# Nanobody design against HicA

Target, HicA from Enterobacterales: MEIEYPNKESGCRRQKTLSDVFSRPINGSIKWSDIEALFTALGAEIHEREGSRIAVLLNGEKRIFHRPHPRPTTDKGAVNSIRIWLDSLGIKP

Starting nanobody (both chains numbered sequentially): DVQLVESGGGLVQPGGSLRLSCAASESIVSTSLIAWYRQGPGEQRELVAVITSAEYKRYADSVKGRFTISRDNAKNMVYLLMSNLRPEDTAVYYCNRINKEPWGQGTQVTVSS

Predicted complex (target, then binder):
Amino acid sequence: MEIEYPNKESGCRRQKTLSDVFSRPINGSIKWSDIEALFTALGAEIHEREGSRIAVLLNGEKRIFHRPHPRPTTDKGAVNSIRIWLDSLGIKP
Amino acid sequence: DVQLVESGGGLVQPGGSLRLSCAASESIVSTSLIAWYRQGPGEQRELVAVITSAEYKRYADSVKGRFTISRDNAKNMVYLLMSNLRPEDTAVYYCNRINKEPWGQGTQVTVSS
Repeated sequence: MEIEYPNKESGCRRQKTLSDVFSRPINGSIKWSDIEALFTALGAEIHEREGSRIAVLLNGEKRIFHRPHPRPTTDKGAVNSIRIWLDSLGIKP
Repeated sequence: DVQLVESGGGLVQPGGSLRLSCAASESIVSTSLIAWYRQGPGEQRELVAVITSAEYKRYADSVKGRFTISRDNAKNMVYLLMSNLRPEDTAVYYCNRINKEPWGQGTQVTVSS
């Protein structure tokens, strides 16, 4: 039974992002925009905060991230935190 | 607090099918992850399938291709369609929000010839 995404192209990209978040060694080239799209595809609520901070709500839990600026890539520490969080929720590639 | 109630279990022959239902007593938080778990005799409870509010789905390797998780947002229901059932699928099946308590009573599935 196949995983269904709203759009085939979107689903492939979301699955790639999820795999990249779980990569070893930690992938430092993941665009933050792809992380946000992954969170949205997982049903998270994303709320903007001051100072480039965003709050991500998923499964009644909240995590605060700093949107990278000016570079588009996600800090390795943040990637590792996201991996640990998603793993704790049973979300794996 | 949300109460999740399992139903739809029963006795079925190998190769058969069952659909389990998970009914929420109150509205589920929109970001909640809902999962089916199972616990066989003398075993630890194991995760079987997960579904998010945006219908991302993930399955344990042992059930991929045979089980389908789905949800009906209008009815606050989550389902587990089990096909091609095997004796090793025999367990008490539970639905719950990921990492939340308490657990329901579960619904027994018995696969036996």

All structures and binding effects here are computed predictions that only experiments could confirm.

## 1. A54->W

The CDR2 swap A54->W was expected to reduce affinity sharply. The alanine had only grazed target residues T40 to G43, and with tryptophan no reliable bound pose emerged. The large indole ring may have had no room so close to the target's helix. The starting sequence remained the working design.

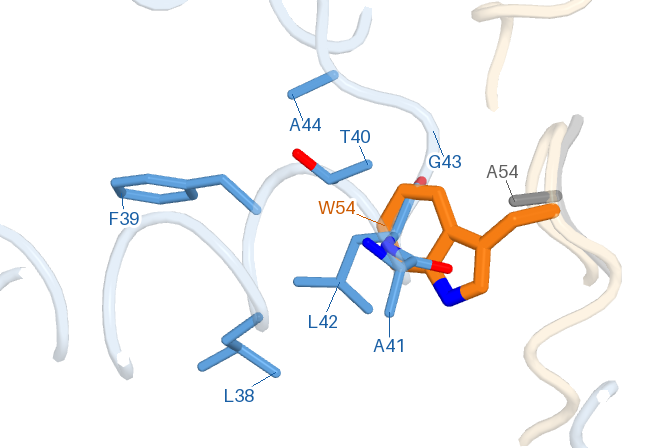
A54->W overlaid on the earlier pose near target T40 to G43, with the old side chain gray, the new one orange and target residues blue. These views use one predicted model apiece and draw its polar contacts as dashes; the text goes by what most predictions agree on, which may be fewer bonds.

## 2. T31->L

With T31->L in CDR1, predicted affinity fell steeply. The threonine had rested against target E45, L57 and L58 and hydrogen-bonded to the backbone of target N59 through both its main chain and its side chain. The mutant could not be placed with confidence and was dropped. Leucine is bulkier and has no hydroxyl, so it may have suited this partly polar spot poorly.

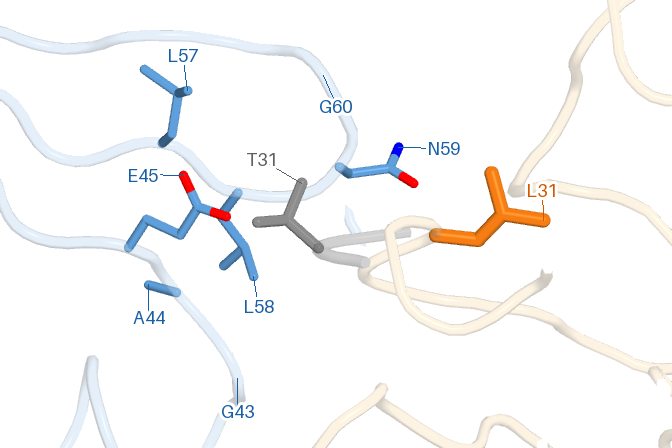
T31->L overlaid on the earlier pose, beside target E45, L57, L58 and N59.

## 3. S53->T/Y56->V

The paired CDR2 swaps S53->T/Y56->V made the modelled interaction much stronger. Serine had hardly reached target G43, whereas threonine hydrogen-bonded to its backbone. Valine lay against target Y5 and L42, as tyrosine had, so a compact hydrophobic side chain could serve that patch. Meanwhile, binder S30 lost its hydrogen bond to target E45, and binder T31 came away from target E45 and L57.

The binder may have settled into a better fit around CDR2, but neither swap was tested alone. Both entered the working design.

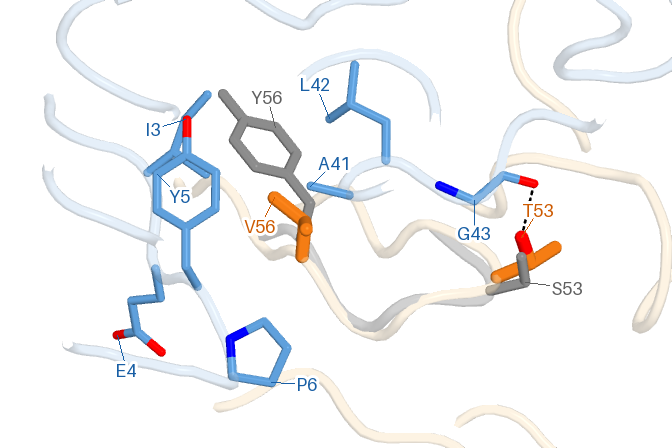
S53->T/Y56->V with target Y5, L42 and G43.

## 4. T31->N

Predicted affinity was essentially unchanged by T31->N. In the working design this CDR1 position now only brushed target N59 and G60, and asparagine did the same. Unlike the earlier leucine, it kept the site polar, though the background also differed, so the two results were not directly comparable. Threonine stayed.

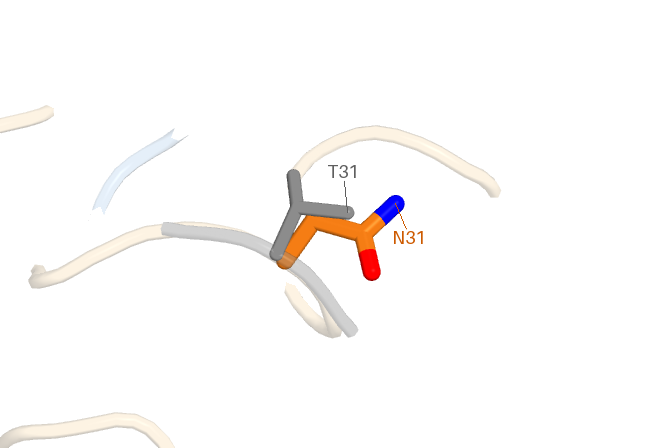
T31->N, with no target residue near enough to be drawn.

## 5. Y59->S/I98->L

Together, Y59->S in CDR2 and I98->L in CDR3 were predicted to destabilize the complex severely. The tyrosine had leaned on target E4. Serine gave that up and formed a main-chain hydrogen bond with target E2, while binder K57 moved against target E4. Leucine kept isoleucine's contact with target L89 but lost the backbone hydrogen bond to target N59.

Losing either the aromatic ring or that bond could have been responsible. Neither swap was kept.

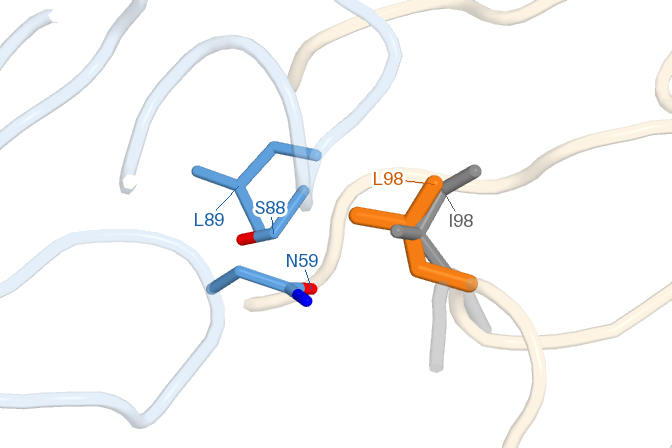
The I98->L swap beside target N59, S88 and L89.

## 6. R58->S

R58->S in CDR2 was expected to enhance affinity. Arginine had stretched along target I3 and K92 and hydrogen-bonded to the K92 backbone. Serine bonded instead to the backbone of target G90, and binder T53 lost its bond to target G43.

A short hydroxyl side chain apparently suited this target loop, and the swap may also have relieved repulsion between arginine and the positively charged target K92. The mutant became the working design.

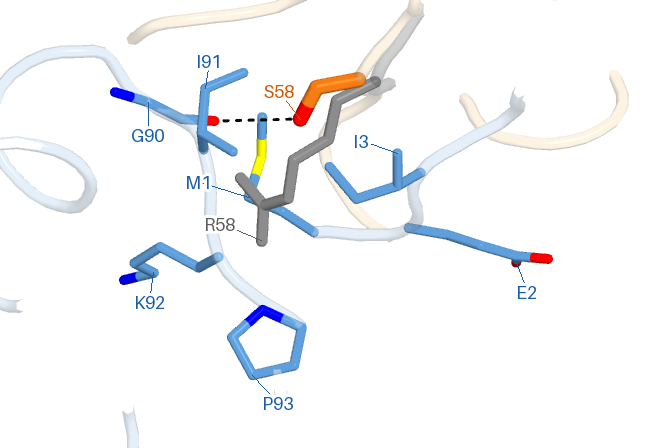
R58->S with target I3, G90, I91 and K92.

## 7. K57->A

Predicted affinity decreased sharply with the CDR2 swap K57->A. Lysine and alanine both made the same main-chain hydrogen bond with target E4, so the contacts did not explain the drop. One possibility was that lysine's positive charge complemented the acidic target strand carrying E2 and E4. Lysine was retained.

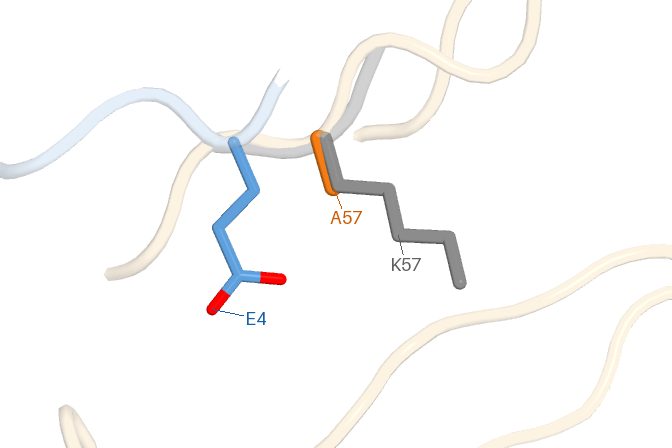
K57->A next to target E4.

## 8. L33->R

The modelled interaction got far weaker with L33->R in CDR1. Leucine had nestled against target L58, N59 and L89, with its backbone hydrogen-bonded to N59. The arginine mutant had no dependable pose and was discarded. A long, charged side chain was probably a poor match for this largely hydrophobic site.

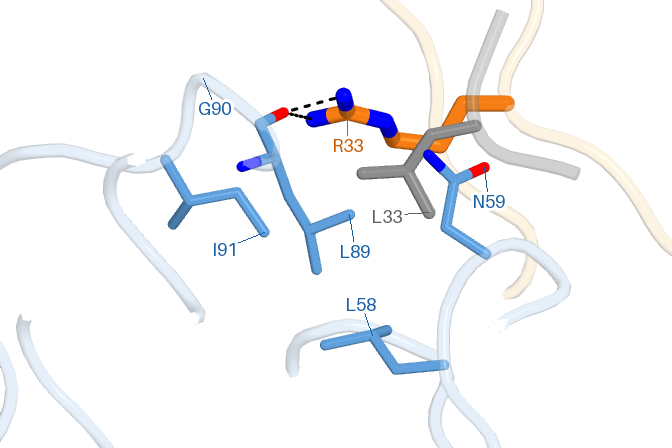
L33->R among target L58, N59, L89 and I91.

## 9. S32->L

S32->L, also in CDR1, left predicted affinity about where it was. Both side chains merely skimmed target N59, so the added hydrophobic bulk found little to cover. Elsewhere, binder T53 regained its hydrogen bond to target G43, while binder I98 lost its backbone bond to target N59. These shifts may have offset each other. The working design kept serine.

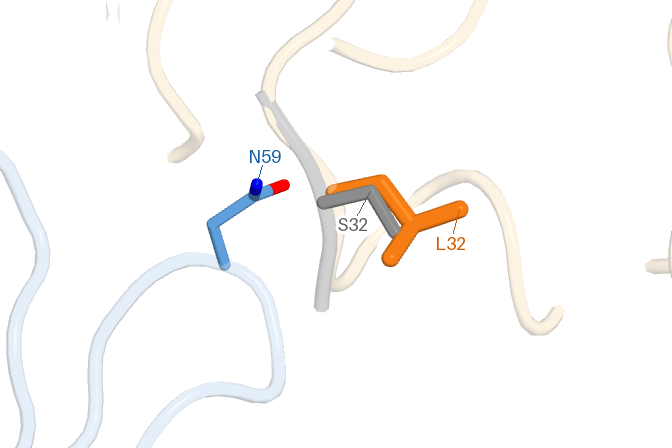
S32->L near target N59.

## 10. V56->I

V56->I in CDR2 was predicted to destabilize the complex markedly. Isoleucine kept valine's contacts with target Y5 and L42 and also reached target A41. In the binder's framework, however, D61 lost its hydrogen bond to the target M1 backbone and K64 parted from target E2.

Even one extra carbon may have nudged the binder away from the target's N-terminus. That reading fitted the earlier gain when valine replaced the larger tyrosine, although that came with a second swap. Valine stayed.

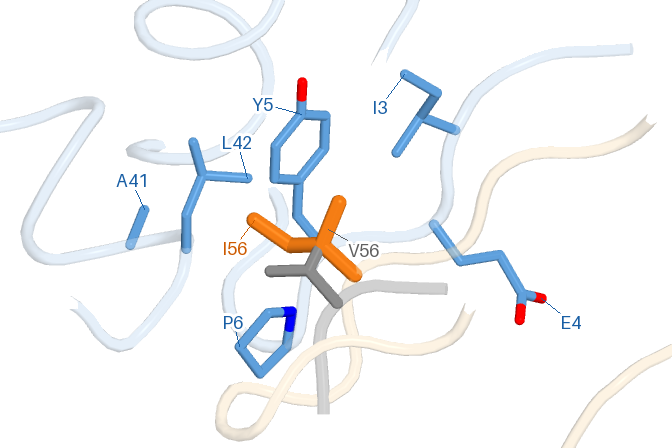
V56->I with target Y5, A41 and L42.

## 11. L33->P

Predicted affinity fell heavily with L33->P. No trustworthy pose was found to replace the one in which this CDR1 leucine met target L58, N59 and L89. Proline has a shorter reach, restricts the backbone and lacks an amide hydrogen, so it could have disturbed both the packing and the backbone bond to target N59. Along with the arginine result, this suggested that the site needed leucine's shape as well as its hydrophobicity. Leucine was kept.

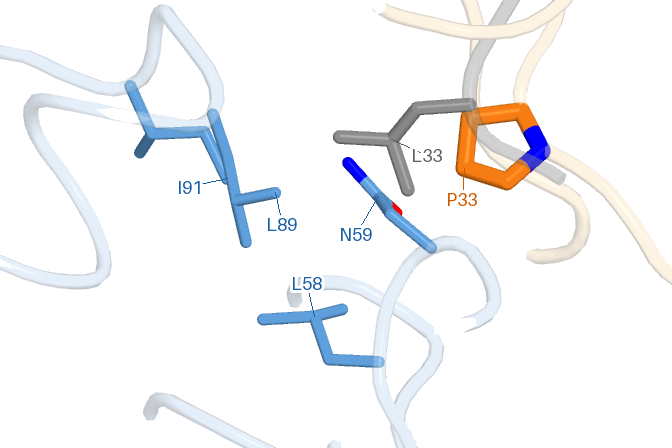
L33->P beside target L58, N59, L89 and I91.

## 12. N99->S

The CDR3 swap N99->S had no appreciable effect on the modelled interaction. Serine hydrogen-bonded to the backbone of target S88 just as asparagine had. Either small polar side chain seemed able to satisfy this end of the target helix, and the working design kept asparagine.

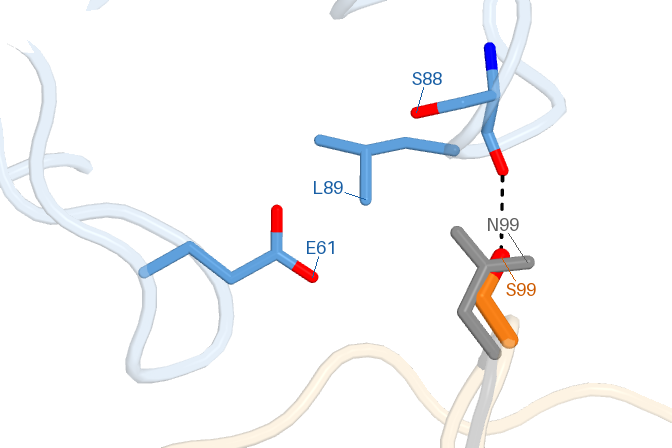
N99->S with target E61, S88 and L89.

## 13. I98->V

Predicted affinity rose with I98->V in CDR3. Isoleucine had pressed on target N59 and L89. Valine no longer pressed on N59, but it preserved both the backbone hydrogen bond to that residue and the contact with L89. Removing one carbon while keeping the beta branch may have eased crowding. The swap was carried into the working design.

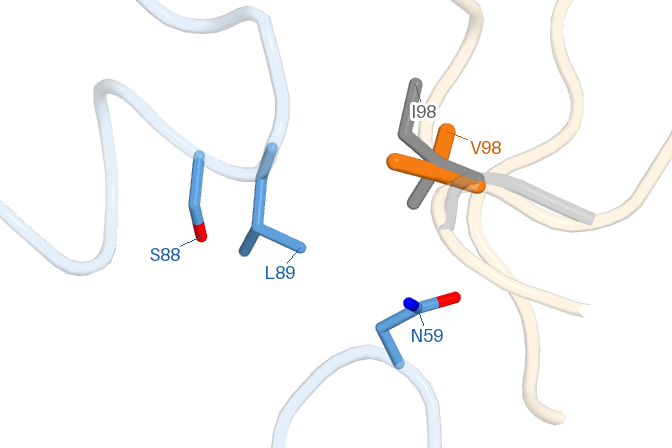
I98->V beside target N59, S88 and L89.

## 14. T53->V

T53->V in CDR2 was expected to reduce affinity. Threonine had been only lightly in touch with target L42 and G43, and valine with L42 alone, so the contacts offered little explanation. The two side chains are similar in shape, which pointed to the hydroxyl: threonine had bonded to the target G43 backbone in some earlier models, and valine's side chain could not. Threonine remained.

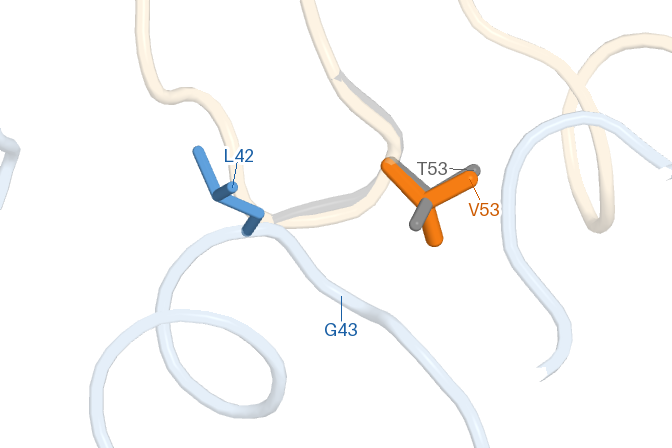
T53->V near target L42 and G43.

## 15. S58->N

The modelled interaction got weaker with S58->N in CDR2. Asparagine preserved the hydrogen bond to the target G90 backbone and added contact with target I3, but binder D61 lost its bond to target M1. Arginine had also reached target I3 and had also fared worse than serine, suggesting that a short side chain fitted best here. The swap was not adopted.

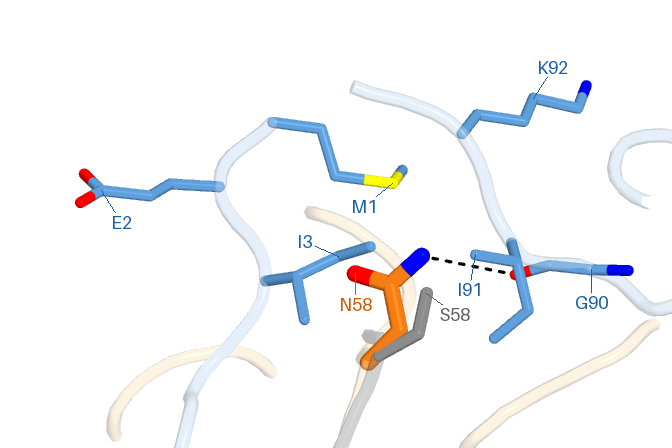
S58->N with target M1, I3 and G90.

## 16. V98->F

With V98->F in CDR3, predicted affinity decreased greatly. Phenylalanine covered target G90 as well as L89, but the backbone hydrogen bond to target N59 disappeared, and binder T52 stopped packing against target L42. The ring probably pushed the binder out of position, in keeping with valine's advantage over isoleucine. Valine was retained.

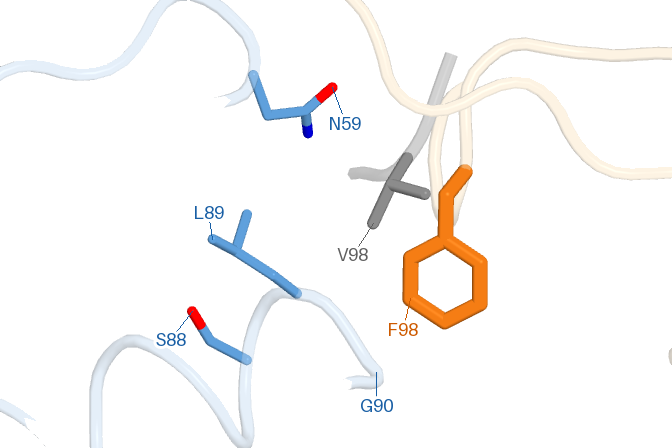
V98->F among target N59, S88, L89 and G90.

## The best design and what HicA wants from a binder

The best design was mutant 13, which carried S53->T/Y56->V/R58->S/I98->V. It had a confidently modelled interface and a much higher predicted affinity than the starting nanobody.

Final sequence: DVQLVESGGGLVQPGGSLRLSCAASESIVSTSLIAWYRQGPGEQRELVAVITTAEVKSYADSVKGRFTISRDNAKNMVYLLMSNLRPEDTAVYYCNRVNKEPWGQGTQVTVSS

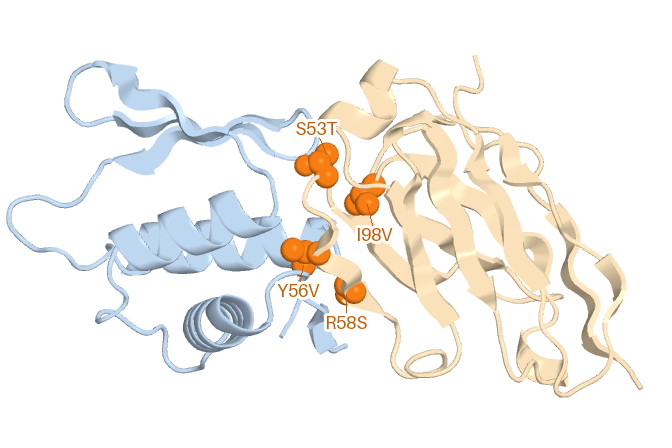
The final complex, with the target pale blue, the binder pale orange and the side chains that differ from the start as orange spheres.

The predictions favored modestly sized hydrophobic side chains on two patches. On one, binder L33 met target L58, L89 and I91 and binder V98 met target L89, with both backbones hydrogen-bonded to target N59. On the other, binder V56 sat against target Y5 and L42, and binder T52 also contacted L42.

Around these patches, the models favored small polar residues facing the target's backbone: binder T52 at target L42, binder S58 at target G90, and asparagine or serine at binder position 99 at target S88. Threonine was preferred to valine at binder position 53, and lysine to alanine at 57, beside target E4. Binder D61 and K64 held target M1 and E2, and binder K100 formed a salt bridge with target E61, though these three binder residues were never varied.

Above all, the predictions argued against added bulk, as seen with tryptophan at binder position 54, isoleucine at 56, asparagine or arginine at 58, phenylalanine at 98 and, in the starting design, leucine at 31. They also disfavored arginine or proline at 33. At positions 56, 58 and 98, a larger side chain touched more of the target yet lowered predicted affinity, while contacts elsewhere in the interface were lost.